# Substitutions in a nanobody designed against GlpE

The target was the thiosulfate sulfurtransferase GlpE.

Target sequence: MIRKQEITTFEFPEGAVIWDVRDTKAYTEAHVKGAVNRPIAEITSDSLTQVAADQPIYILCGGGSKAPRAAELLDGFDASREYVVLMGGTRAARDAGLPLEQGA

Starting nanobody, numbered sequentially rather than by an antibody scheme: QVKLEESGGGLVQAGGSLRLSCAASGRTFSINGMGWFRQTPGKERELVAAIFWSYDFTHYADSVKGRFTISRDNAKSTVYLQMNSLKPEDTAVYYCAAKGDFRGFAYWGPGTQVTVSS

The predicted pose of the binder on its target:
């Protein structure tokens, strides 16, 4: 199941699974605090094996189409999970002053 | 109520090319993506390539990038996999699969054998 939510109005639950699907260079330069890098080009069905089946996966990118594309691919592998596309991505988070980190 | 049929498999020498086709019939309006998976004995199926109707999106496994191309003929509910620069490691049964709105890749063809000789 795929749903969409604006990143700027969302407070993540404690322990949220947050995937930044941009390439690693973009992630390393700046990313939303708590996000883990899962570049869309590297996503396989094995990407889901480390996430508990009832854990929602929050997916973001720079603000374009990478996050919704990654959600479609993952939903193809396992449609029973919840995927949440965080609209606006890293760009909207930066513009709104949300916490960002640098590095790996 | 979606039926998938693959064609175009066979035996080819390394460095050669094959083109796989997958024709979808039945209630095809419910399909929003299609893909090719492959399986060797003793291993799980792996995604080779997928094409989604939304977001102008195609996706490839790392092992086939630059060699394989997935494409779609909207008028015929058919997808193709052009396989170039084939290697013995590409030997597998290739399955066409279709994604529904609420089911993921839930529809599968019977598979077609591709064998790449060294």

Every structure and outcome described here was computed, and none was measured.

## Round 1: F105T

Phe105, in the binder's CDR3, lay against Gly76 on a target helix and formed a backbone-to-backbone hydrogen bond with it. F105T greatly reduced predicted engagement relative to the parent, the best design so far and at this point the starting one. No reliable pose emerged. Glycine leaves a flat patch on a helix, which a ring can probably cover better than a short, branched threonine.

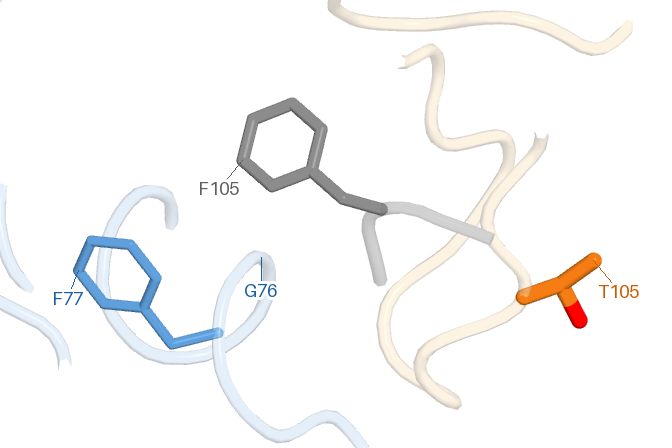
F105T overlaid on the parent's pose near target Gly76 and Phe77, with the old side chain gray, the new one orange and target residues blue. These views use one predicted model apiece and draw its polar contacts as dashes; the discussion ignores those that don't recur across predictions.

## Round 2: G104R+F105Y

The binder's Gly104 only grazed target Asp75, Gly76 and Ala79, while Phe105 covered Gly76. G104R+F105Y yielded a binder predicted to grip far less firmly than the parent, and it could not be placed with confidence. Arginine may have crowded the loop, or the tyrosine hydroxyl may have fitted poorly; the pair could not separate these explanations.

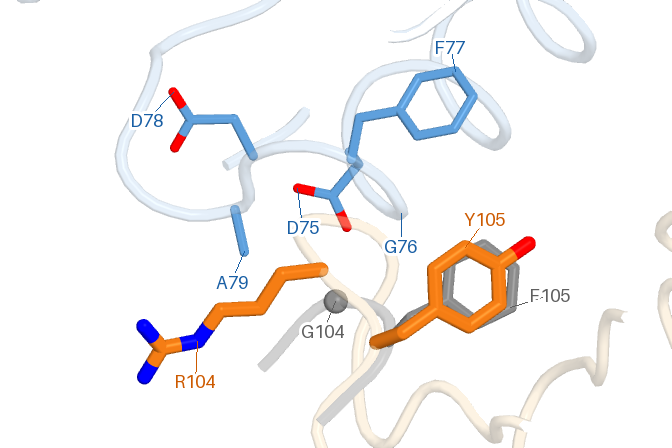
G104R+F105Y overlaid on the parent's pose beside target Asp75 through Ala79.

## Round 3: F52Y

Phe52, in the binder's CDR2, rested on Glu72 and Leu73 of the target helix. Once F52Y was made, the modelled grip was much looser than the parent's, with no dependable pose. Tyrosine adds only a hydroxyl, so the site may lack room for a larger ring or a good way to accommodate a polar group.

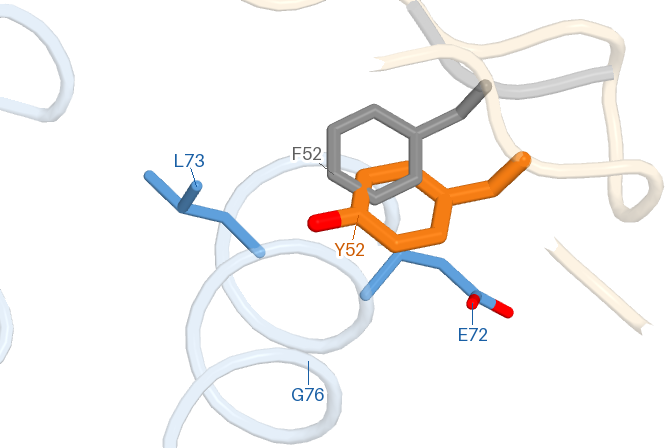
F52Y beside target Glu72, Leu73 and Gly76.

## Round 4: F105N

This substitution put asparagine in place of the binder ring that covered target Gly76. Against the parent, F105N likely lost by a wide margin on predicted binding, and its position on the target was uncertain. Asparagine, like threonine, retains the backbone atoms for the hydrogen bond, which suggested that the large hydrophobic side chain mattered in its own right.

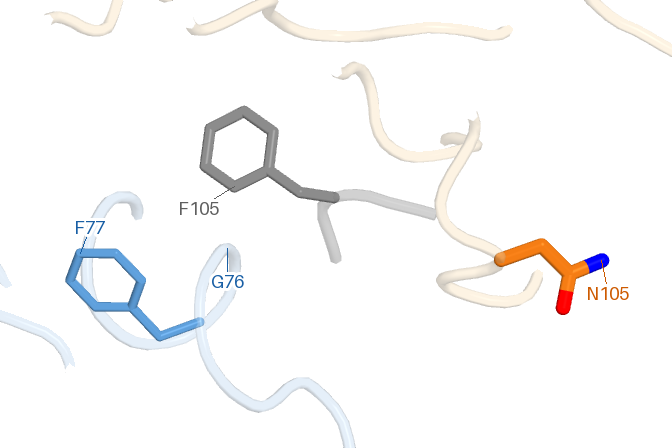
F105N overlaid on the parent's pose near target Gly76 and Phe77.

## Round 5: S54K+R103K

The binder's Ser54, in CDR2, brushed target Glu72, and its Arg103, in CDR3, brushed Ala79 in a target loop. S54K+R103K improved predicted engagement, and this design became the parent. Lys54 formed a salt bridge with Glu72, while Lys103 remained at the margin of Ala79. A long, positive side chain suits an acidic neighbor, but neither substitution could be credited alone.

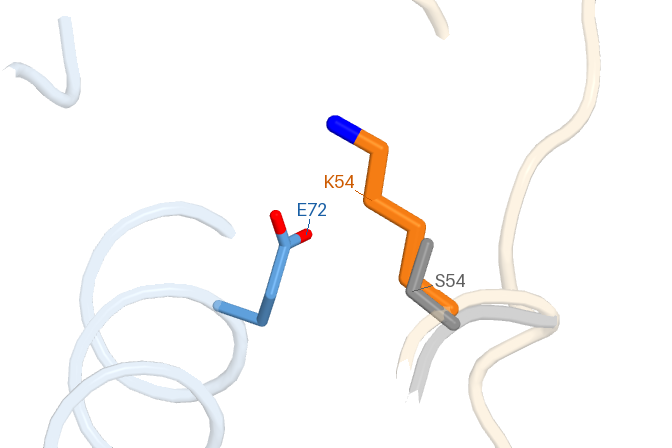
S54K beside target Glu72.

## Round 6: G104D

The binder's Gly104 still made only glancing contact with target Asp75, Gly76 and Ala79. G104D yielded a binder expected to hold far less firmly than the parent, with no trustworthy pose. Repulsion from Asp75 was possible, but the earlier variant carrying arginine here had also fared badly. A need for glycine's small size or backbone freedom would fit both results.

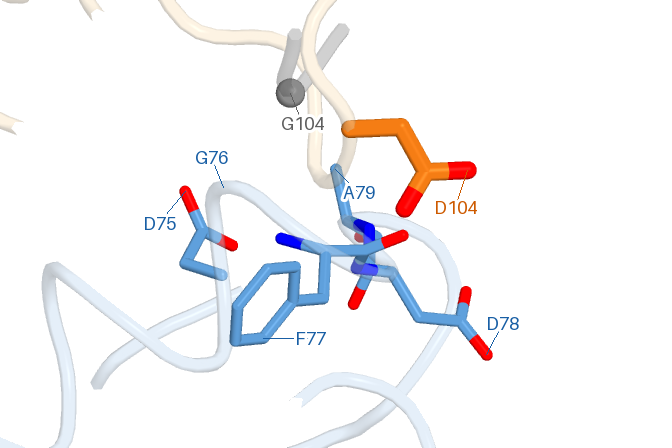
G104D overlaid on the parent's pose beside target Asp75 through Ala79.

## Round 7: F52Y

F52Y was tried again, now with Lys54 and Lys103 in the binder, where Phe52 still lay on target Glu72 and Leu73. With the substitution made, the predicted grip was far looser than the parent's. The pose was again unresolved, so the salt bridge nearby apparently could not compensate for the added hydroxyl.

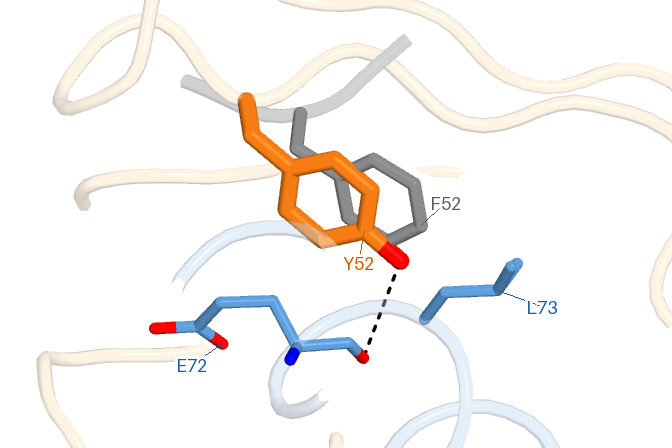
F52Y beside target Glu72 and Leu73.

## Round 8: K54A

The binder's Lys54 formed a salt bridge with target Glu72. Against the parent, K54A likely tied on predicted binding, and lysine was retained. Ala54 hardly reached Glu72, so the bridge appeared dispensable, perhaps because the binder's Lys99 already paired with that glutamate. The gain in round 5 may instead have come from R103K or from removing serine. A visible salt bridge does not necessarily contribute much.

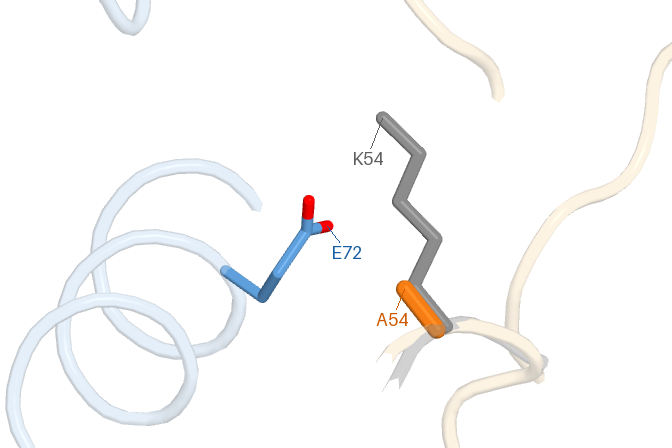
K54A beside target Glu72.

## Round 9: K99R+F105H

Lys99, in the binder's CDR3, formed salt bridges with target Glu72 and Asp75 and leaned on Asp75 and Gly76, while Phe105 covered Gly76. K99R+F105H sharply reduced computed engagement relative to the parent and left no convincing pose. Arginine keeps the charge but changes its geometry, and histidine is smaller and more polar than phenylalanine. Given the earlier results at binder position 105, histidine alone might explain the loss.

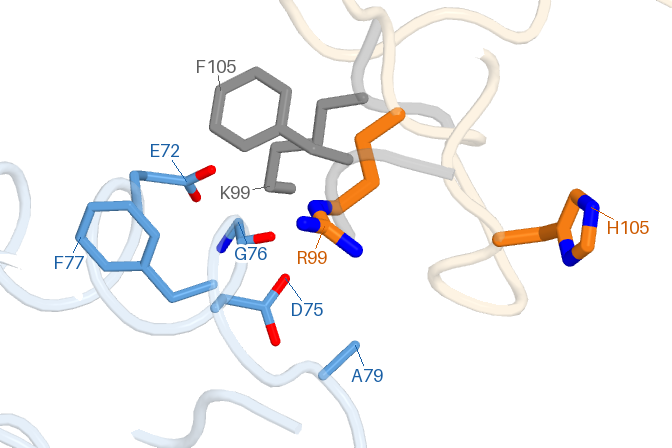
K99R+F105H overlaid on the parent's pose near target Glu72, Asp75, Gly76 and Phe77.

## Round 10: G104S+F105H

These substitutions replaced the binder's Gly104, which skimmed target Asp75, Gly76 and Ala79, and Phe105, which sat on Gly76. G104S+F105H yielded a binder predicted to grip much less firmly than the parent. It had no settled pose. Either change could have been responsible, since serine restricts a backbone more than glycine does and histidine offers less hydrophobic surface than phenylalanine.

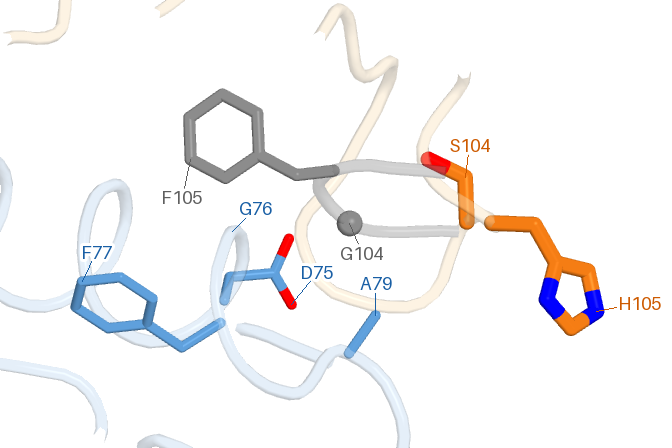
G104S+F105H overlaid on the parent's pose near target Asp75, Gly76, Phe77 and Ala79.

## Round 11: Y55S

Tyr55, in the binder's CDR2, hydrogen-bonded to Lys4 on a target strand. It also lay across target Pro68, Arg69 and Glu72, with a backbone hydrogen bond to Arg69. Once Y55S was made, the modelled grip was looser than the parent's. Ser55 traded these contacts for a hydrogen bond to Glu72, and the binder's Lys54 and Lys99 lost their salt bridges to that residue. Tyrosine's reach probably helped hold the neighboring contacts in place.

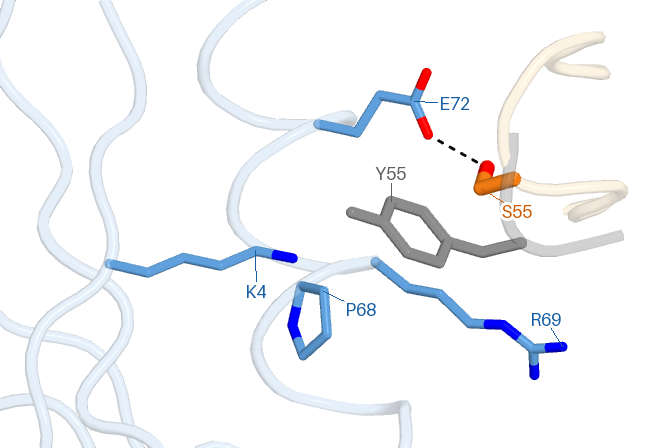
Y55S among target Lys4, Pro68, Arg69 and Glu72.

## Round 12: F52W

F52W enlarged the binder ring resting on target Glu72 and Leu73. Against the parent, it likely lost heavily on predicted binding. Trp52 kept both contacts and even added a hydrogen bond to Glu72. However, the binder's Lys54 lost its salt bridge, and Tyr55 lost its bond to target Lys4 and its packing against Arg69. As with tyrosine, a larger, more polar ring seemed a poor fit, here apparently displacing its neighbors.

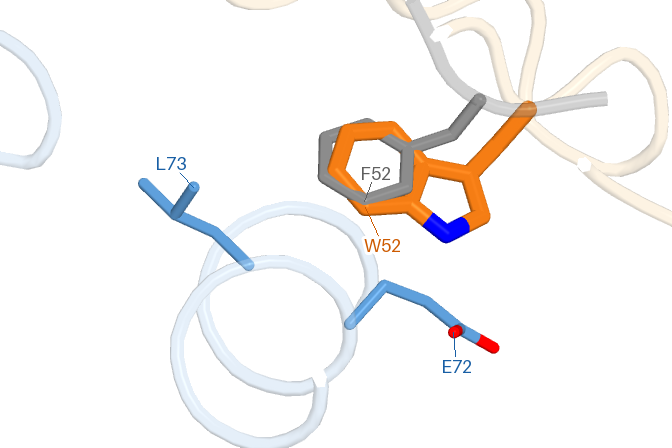
F52W beside target Glu72 and Leu73.

## Round 13: F102G

Phe102, in the binder's CDR3, had only fleeting contact with target Ala79. F102G improved predicted engagement and was carried forward. Gly102 merely grazed target Asp75 and Ala79, but CDR2 contacts shifted: Lys54 and Phe57 gained packing against target Glu72, while Phe52 lost it and Phe57 left target Ile40. Removing a little-used ring may have let the binder settle differently, although the contacts did not establish a cause.

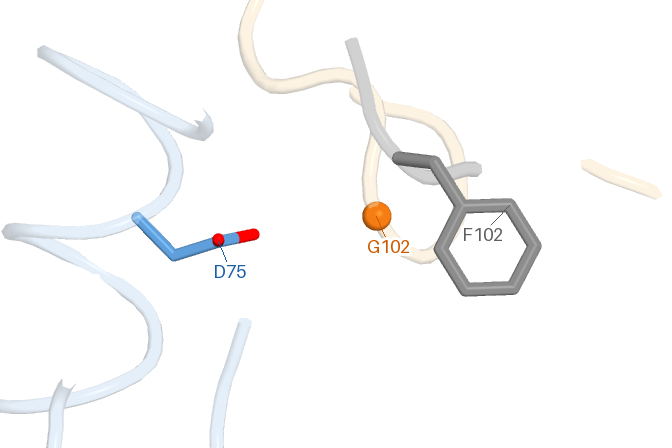
F102G near target Asp75.

## Round 14: N32W+Y55F

Asn32, in the binder's CDR1, scarcely touched target Glu72, while Tyr55 linked target Lys4 with Pro68, Arg69 and Glu72. N32W+Y55F yielded a binder expected to hold far less firmly than the parent.

Trp32 remained peripheral. Phe55 kept the backbone bond to Arg69 and the packing on Glu72, but lost the Lys4 bond and the packing on Pro68 and Arg69. The binder's Lys54 and Phe57 both lost their hold on Glu72, and Phe57 returned to target Ile40. The missing hydroxyl was a plausible cause, as Ser55 had also lost Lys4, but tryptophan's bulk could have contributed.

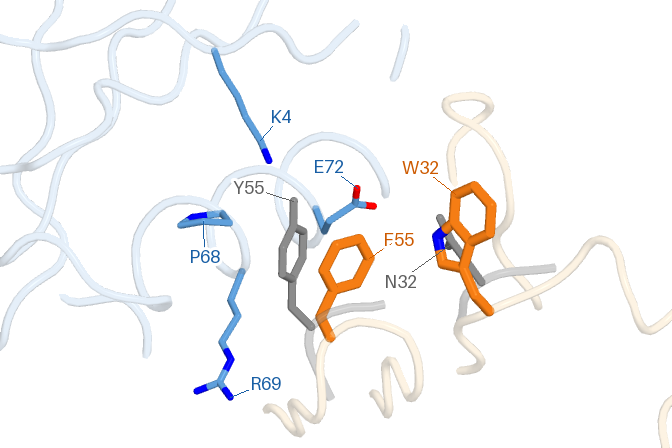
N32W+Y55F near target Lys4, Pro68, Arg69 and Glu72.

## Round 15: G100I

Gly100, in the binder's CDR3, had no lasting contact with the target. Once G100I was made, the predicted grip was tighter than the parent's, and this variant became the new parent. Ile100 made no stable contact either. The binder's Phe52 regained its packing on target Glu72, while Asp56 lost a backbone hydrogen bond to target Arg69. The benefit seemed indirect, perhaps because a branched side chain steadied the loop next to Lys99.

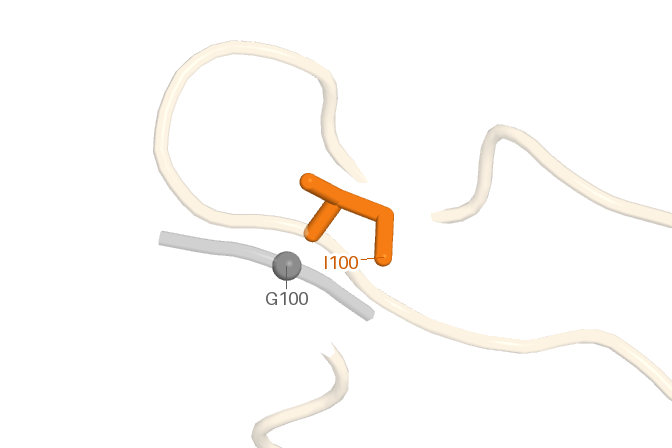
G100I, with no target residue close enough to be drawn.

## Round 16: F52Y+G104N

The binder's Phe52 lay on target Glu72 and Leu73, and Gly104 skirted target Asp75, Gly76 and Ala79. Against the parent, F52Y+G104N likely lost badly on predicted binding, and no credible pose was found. Tyrosine had already been unfavorable on its own, so the result said little about asparagine, though it was consistent with a preference for glycine.

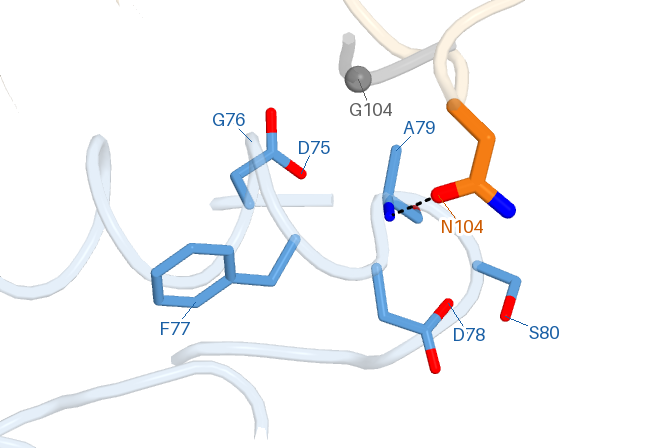
G104N beside target Asp75 through Ser80.

## Round 17: D56Y

Asp56, in the binder's CDR2, now only brushed target Arg69. D56Y left predicted engagement comparable to the parent's, and aspartate was kept. Tyr56 made similarly faint contact with Arg69. Exchanging a negative charge for a large ring probably mattered little because neither side chain did much at the interface.

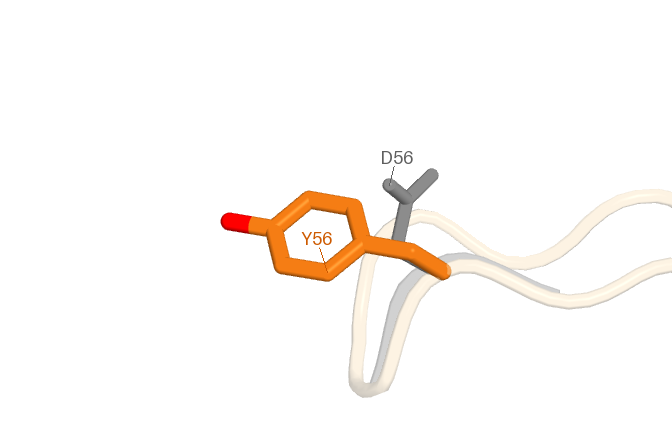
D56Y, with no target residue near enough to be shown.

## The final design

The best design came from round 15 and carried S54K+G100I+F102G+R103K. It had a confidently modelled interface and was predicted to bind far better than the starting nanobody.

Final sequence: QVKLEESGGGLVQAGGSLRLSCAASGRTFSINGMGWFRQTPGKERELVAAIFWKYDFTHYADSVKGRFTISRDNAKSTVYLQMNSLKPEDTAVYYCAAKIDGKGFAYWGPGTQVTVSS

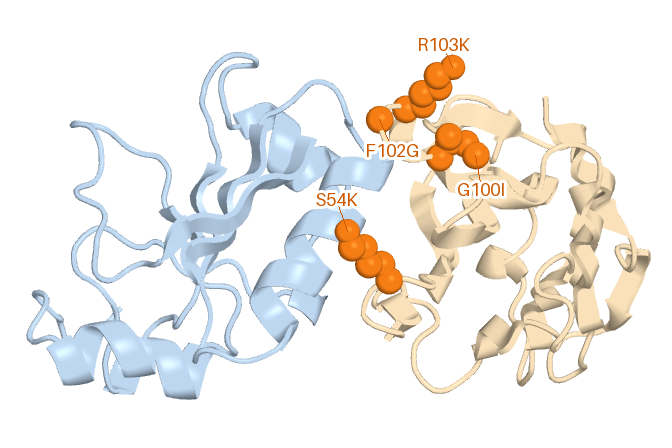
The whole final complex, with the target pale blue, the binder pale orange and side chains that differ from the start shown as orange spheres.

## What GlpE wants from a binder

The predictions favored covering the target's helical surface from Pro68 to Phe77 with closely fitting rings. The binder needed phenylalanine at position 52 against target Glu72 and Leu73, phenylalanine at 105 over Gly76, and tyrosine at 55 to span the helix and reach Lys4. Glycine was preferred at binder position 104. The binder's Lys99 paired with target Glu72 and Asp75, though it was never changed alone, whereas the Lys54 salt bridge appeared optional.

Other modelled contacts went untested. The binder's Phe57 lay on target Arg69 and Glu72, and its His59 rested on Ala41 and Leu73 while bonding to the backbone of Ile43. From the framework, Leu47 met target Phe77 and Lys65 bonded to the backbone of Ala41. The binder's Asp101 sat near the like-charged target Glu72, a possible liability.

The predictions argued against larger, more polar rings at binder position 52, small polar residues at 55 or 105, and adding a side chain at 104. They favored keeping that core and adjusting its surroundings, with isoleucine at 100, glycine at 102 and the lysines introduced together at 54 and 103, while position 56 accepted either aspartate or tyrosine.